Side-chain replacements in a minibinder against IprA

The target was the bacterial IprA winged helix-turn-helix domain-containing protein.

Target sequence: MGNIMNPKVVMPLHTLTRFKPFAQIDSLIHHFLPHAEIEHFSANRLLHLDRKGERACLILLEGLVDISRIDDGILKGTLKAPFVAGISHPDYMGNAFHLMSATAVKVAILPYKSAMTIIREQKLWEDYSNYLLYIMGLHSTLSNHSIGLRSRDIIRDCLFDLMNENEQYRLKTNACKYIIEKTALSRSGVMGILADMKKENIIGIQRGVLIFINDEQNSHRND

Starting binder: DDELERDAERVVDAFAALVARRNRRNARRLRREMRRFIRRAARAGEISPETADFILELARYKVAVAIGELSLDELFDWLRRN

All structures here were modelled, and the binding outcomes are predictions drawn from them, not measurements.

1. The first trial changed binder leucines 4 and 79 to tryptophan. They had rested against target Trp125 and Phe19, respectively. In the prediction, this variant seemed to bind far less strongly than the starting design, which remained the incumbent. No reliable pose emerged. Either indole may have been too bulky beside its aromatic neighbour.

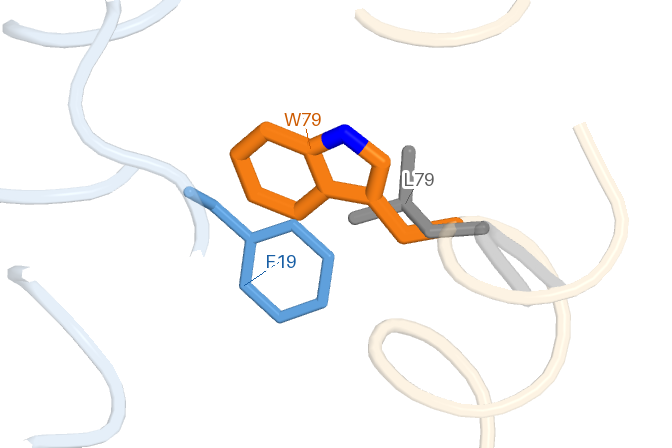
Leucine 79 to tryptophan, overlaid on the earlier pose beside target Phe19, with the old side chain gray, the new one orange and the target blue. Only one of the repeated predictions is pictured each time, with dashes for its possible hydrogen bonds; the text follows the consensus of the predictions, so the two can differ.

2. Next came valine 19 to alanine and lysine 62 to asparagine. The valine had touched target His139; the lysine had touched Leu133 and Gly137, hydrogen bonding to the Leu133 backbone. With these replacements, predicted affinity rose, and the variant became the incumbent. Binder Asn62 kept that hydrogen bond and met target Met136, while the alanine only grazed His139. The pose shifted, adding a backbone hydrogen bond between binder Ser48 and target Glu126. Shorter side chains perhaps let the helices settle better.

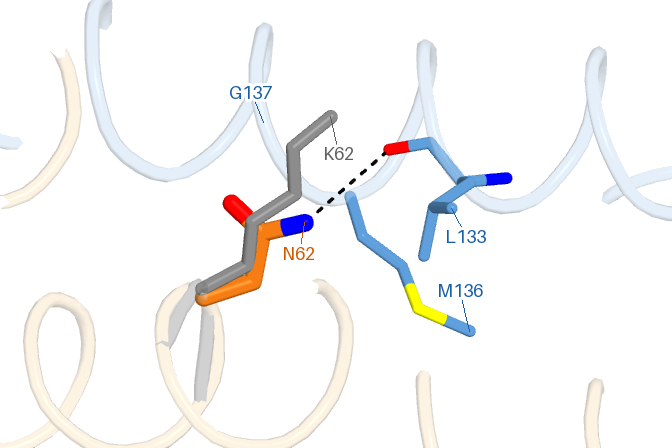
Lysine 62 to asparagine, overlaid on the new pose, with target Leu133, Met136 and Gly137.

3. Binder valine 12 and aspartate 13 both went to alanine. The valine had contacted target Ser88 and His89, and the aspartate had brushed Pro90. When it came to this pair, modelled binding got worse, so the incumbent stayed. In a shifted pose, binder Ala12 lay against target Pro90, and binder Ser48 lost its hydrogen bond. Despite new contacts with target Tyr128, a lone methyl probably underfilled the valine's space.

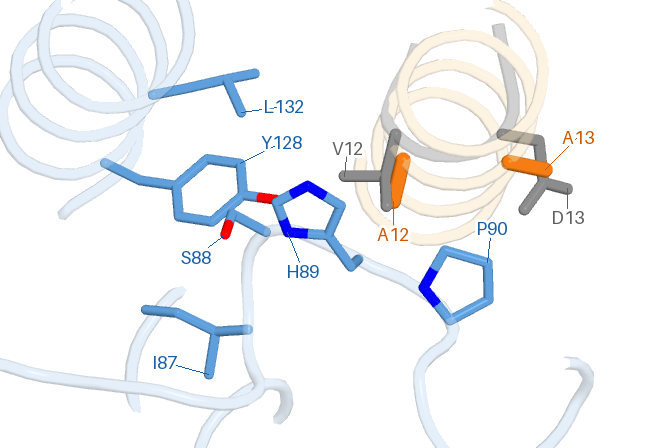
Valine 12 and aspartate 13 to alanine, near target Ser88, His89 and Pro90.

4. This trial combined valine 12 to isoleucine, beside target Ser88 and His89, with arginine 24 to leucine, at a position without a consistent target partner. The variant seemed, by prediction, to bind much less strongly than the incumbent. Binder Ile12 touched target His89 and Pro90, while binder Leu24 stayed uninvolved. Binder Ala8 lost target Trp125, and the Ser48 hydrogen bond disappeared, suggesting that one extra carbon could disturb nearby packing.

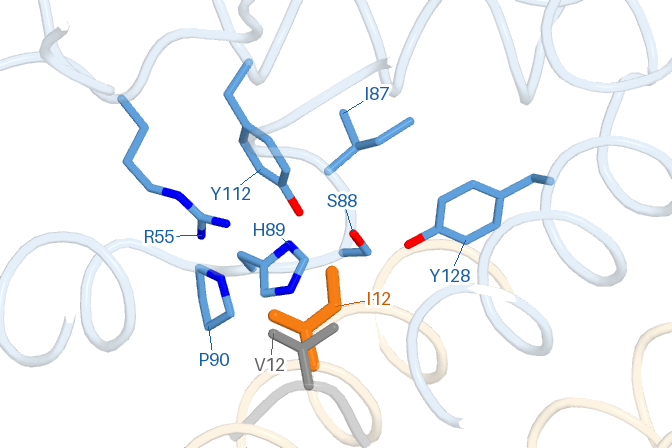
Valine 12 to isoleucine, with target Ser88, His89, Pro90 and Tyr128.

5. Arginine 24 to isoleucine was paired with leucine 79 to serine. Only the leucine had held a steady contact, with target Phe19. With the binder carrying both, expected affinity fell sharply. The serine still reached Phe19 and the isoleucine found no partner, but the pose moved and binder Asp2 lost a salt bridge to target Arg120. Small, polar serine presumably covered the aromatic ring poorly.

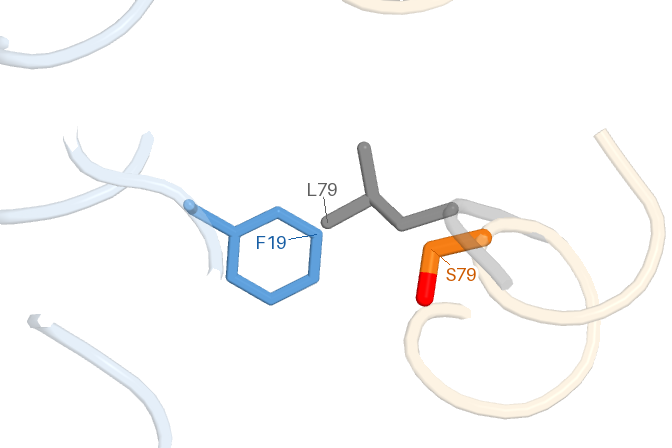
Leucine 79 to serine, overlaid on the new pose beside target Phe19.

6. The replacements were aspartate 1 to glutamate and arginine 22 to histidine. The aspartate had skimmed target Arg120, and the arginine had hydrogen bonded to target Ser143. As for predicted binding, it stayed about where it was, and the incumbent was kept. The glutamate leaned on Arg120 and the histidine bonded to target His139, plausibly an even exchange of polar contacts.

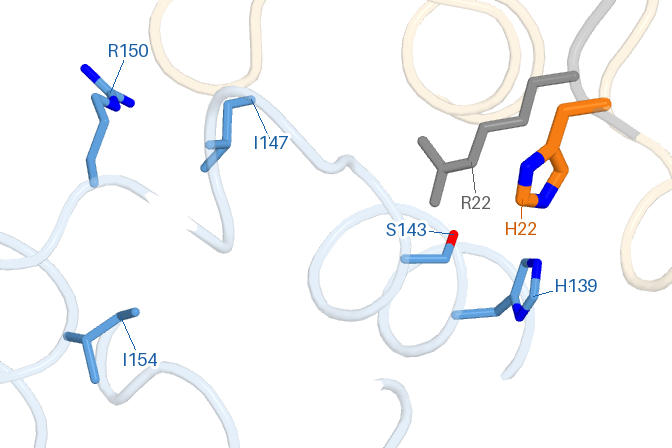
Arginine 22 to histidine, with target His139, Ser143 and Ile147.

7. Alanine 8 to methionine came with valine 12 to glutamate. The alanine had sat against target Trp125, the valine against Ser88 and His89. The modelled variant appeared to bind far more weakly than the incumbent and had no dependable pose. Crowding at Trp125 or burial of a carboxylate could each have been responsible.

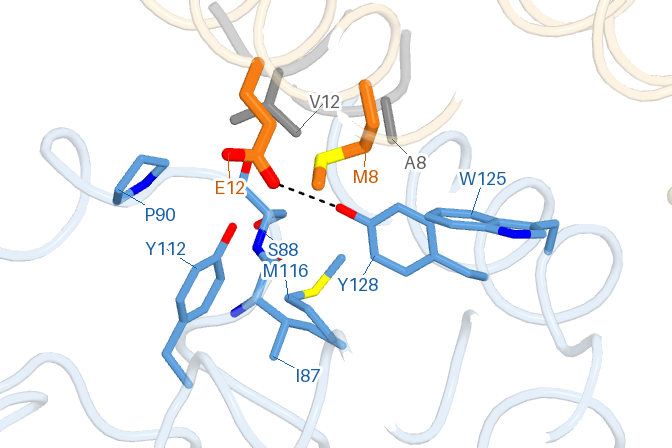
Valine 12 to glutamate and alanine 8 to methionine, near target Ser88, Pro90 and Trp125.

8. This trial changed phenylalanine 15 to glutamate and glutamate 46 to leucine. The ring had contacted target Ile135, Met136 and His139; the original glutamate had touched target Trp125 and formed a salt bridge with Lys123. With both in place, computed affinity dropped steeply. The binder could not be placed with confidence. Putting charge on a largely hydrophobic patch while removing an ion pair was probably costly.

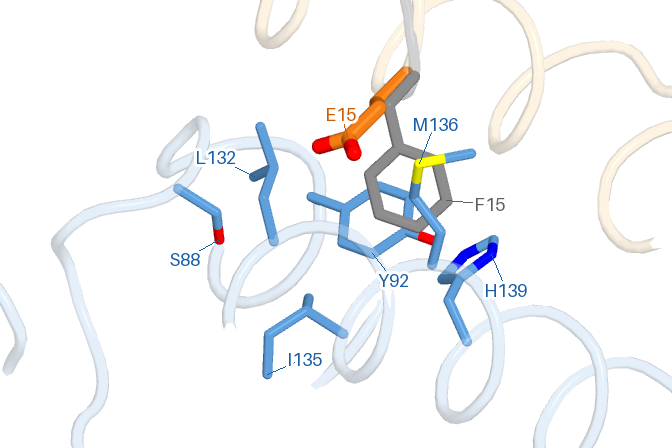
Phenylalanine 15 to glutamate, with target Ile135, Met136 and His139.

9. Glutamate 46 to leucine was then paired with leucine 79 to tyrosine, altering the partners of target Lys123 and Trp125, and of Phe19, respectively. For this combination, predicted binding got far worse. No trustworthy pose was available to show whether the missing charge or the larger ring mattered more.

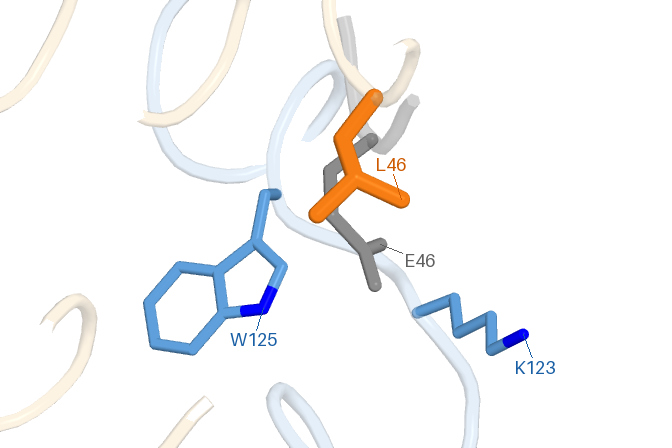
Glutamate 46 to leucine, beside target Lys123 and Trp125.

10. Next were threonine 51 to arginine and arginine 80 to glutamate. The threonine had touched target Glu126, and binder Arg80 had sat near the likewise positive target Arg18. The variant seemed to bind more strongly in the prediction and became the incumbent. Binder Arg51 formed a salt bridge with target Glu126 and a hydrogen bond with Asn130. Binder Glu80 paired with target Arg18 and touched Phe19. Better charge matching likely helped, though neither replacement was tested alone.

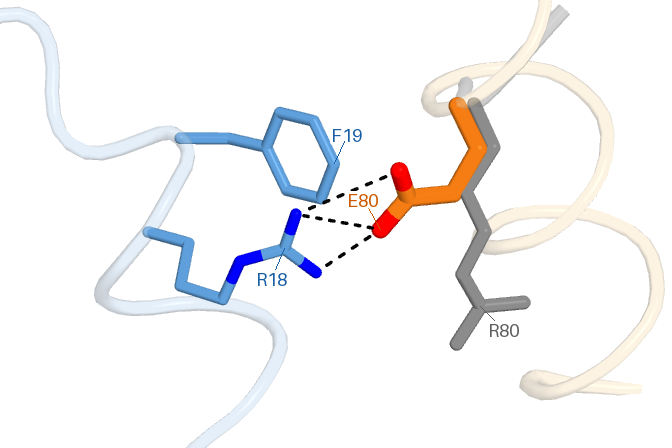
Arginine 80 to glutamate, beside target Arg18 and Phe19.

11. Leucine 79 to aspartate accompanied glutamate 80 to phenylalanine. Both old residues had contacted target Phe19, and the glutamate had also paired with Arg18. Once the binder carried these, its expected affinity fell far below the incumbent's. Neither new residue held a contact in the shifted pose, and binder Leu72 and Phe76 lost target Pro12. Removing both hydrophobic packing and a salt bridge apparently loosened the fourth helix.

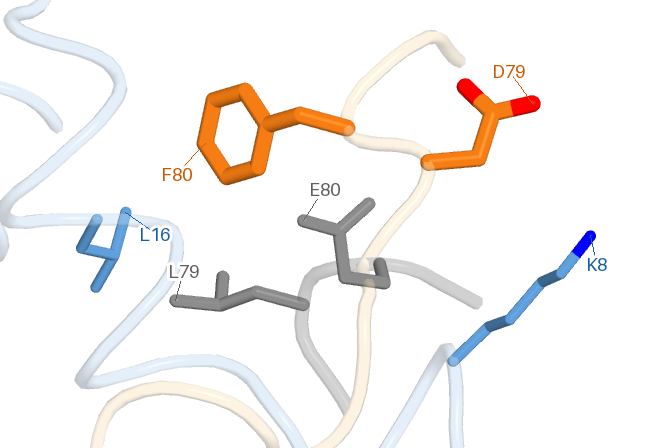
Leucine 79 to aspartate and glutamate 80 to phenylalanine, overlaid on the new pose, with target Lys8 and Leu16.

12. This trial made valine 12 to alanine and phenylalanine 76 to tyrosine. In the incumbent, the valine touched target Ser88, His89 and Leu132, and the ring touched Pro12, Thr15 and Leu16. Here, modelled binding got worse. The alanine scarcely reached the target loop, while the tyrosine moved to target Phe19 and hydrogen bonded to Thr141. That bond seemingly did not repay the lost packing.

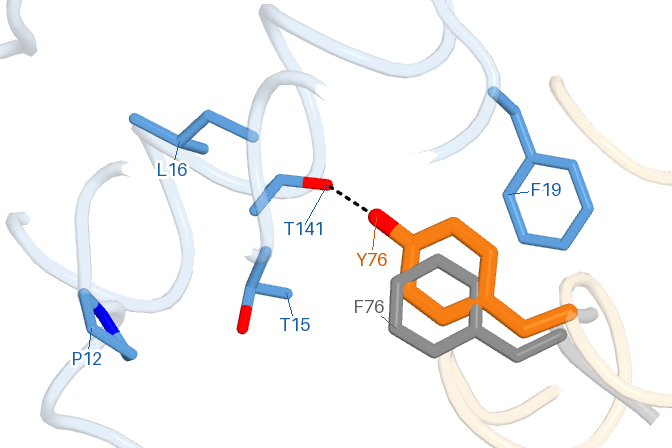
Phenylalanine 76 to tyrosine, with target Pro12, Thr15, Leu16, Phe19 and Thr141.

13. Glutamate 5 to glutamine was combined with leucine 58 to alanine. The glutamate had lain against target Met116 and Trp125 and formed a salt bridge with Arg120; the leucine had touched Leu133. The variant seemed, as computed, to bind about as strongly as the incumbent, which was retained. Both positions kept their packing partners, and the glutamine hydrogen bonded to Arg120. Binder Arg51 lost its salt bridge, perhaps offset by new hydrogen bonds, including binder Glu9 to target Tyr112.

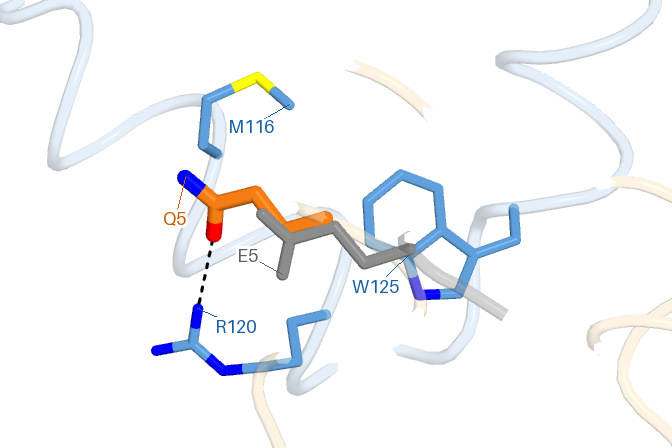
Glutamate 5 to glutamine, with target Met116, Arg120 and Trp125.

14. Phenylalanine 15 to aspartate came with glycine 68 to glutamine. The ring had covered target Ile135, Met136 and His139, whereas the loop glycine had no regular partner. With these in the binder, predicted affinity plunged, and no convincing pose remained. As in trial 8, an acid replacing the ring was the likely problem, although losing glycine might also have strained the loop.

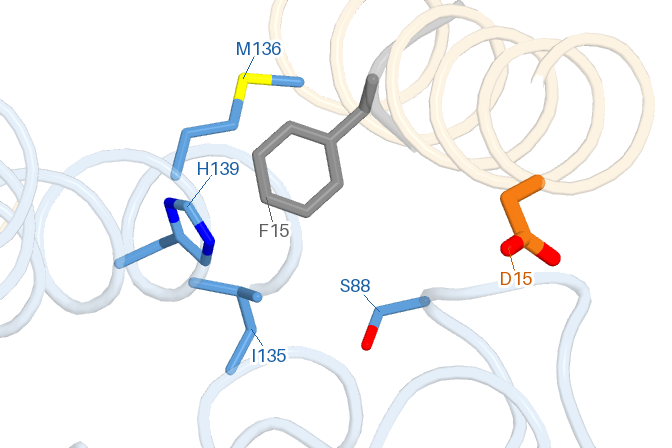
Phenylalanine 15 to aspartate, overlaid on the earlier pose, with target Ile135, Met136 and His139.

15. The replacements were phenylalanine 37 to glutamate and leucine 58 to tryptophan, at positions touching target Trp125 and Leu133, respectively. When it came to this pair, computed binding got much worse. The pose was unresolved, leaving lost aromatic packing and crowding at Leu133 as possible causes.

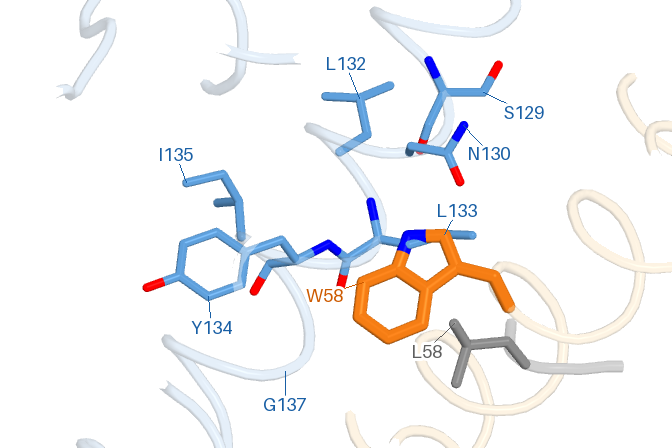
Leucine 58 to tryptophan, overlaid on the earlier pose, near target Asn130, Leu133 and Tyr134.

16. Valine 11 to leucine was paired with valine 12 to isoleucine. The former had lightly touched target Leu132 and Met136; the latter had contacted Ser88, His89 and Leu132. In the model, this variant seemed to bind far less strongly than the incumbent. The leucine took over Leu132, while the isoleucine touched target Ser88, His89 and Pro90. Binder Asn62 switched its hydrogen bond from the backbone of target Gly137 to that of Leu133. These contacts did not explain so large a loss.

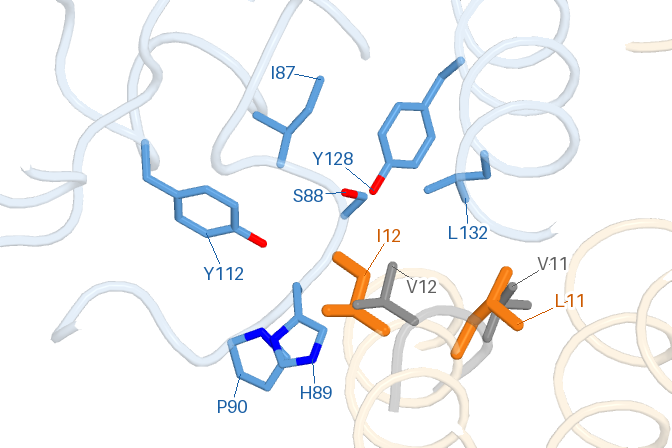
Valine 11 to leucine and valine 12 to isoleucine, near target Ser88, His89, Pro90 and Leu132.

The best design came from trial 10 and was predicted to bind far better than the start, with a confidently modelled interface. It carried valine 19 to alanine, threonine 51 to arginine, lysine 62 to asparagine and arginine 80 to glutamate.

Final binder: DDELERDAERVVDAFAALAARRNRRNARRLRREMRRFIRRAARAGEISPERADFILELARYNVAVAIGELSLDELFDWLERN

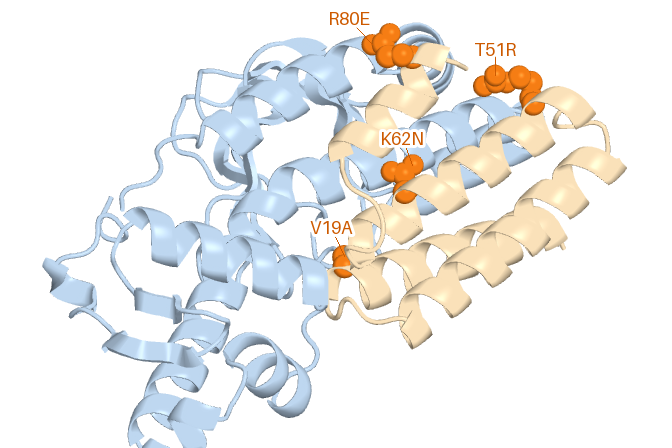
The final complex, with the target pale blue, the binder pale orange and side chains differing from the start as orange spheres.

The predictions favored closely fitted hydrophobic side chains: binder Phe15 on target Ile135, Met136 and His139; binder Leu4, Ala8 and Phe37 around target Trp125; binder Phe76 on target Pro12, Thr15 and Leu16; and binder Leu79 on target Phe19. Binder Val12 suited the target loop at Ser88 and His89, where variants with smaller, larger or charged residues all fared worse.

Around that core, they favored complementary charges, with binder Glu46, Arg51 and Glu80 facing target Lys123, Glu126 and Arg18, along with a small binder Ala19 and a neutral Asn62 bonding to the target backbone. Binder positions 1, 5, 22 and 58 tolerated some change. Because replacements came in pairs, these individual preferences remain inferences, but the predictions argued against acids at hydrophobic contacts, extra bulk where packing already existed, and trading that packing for a hydrogen bond.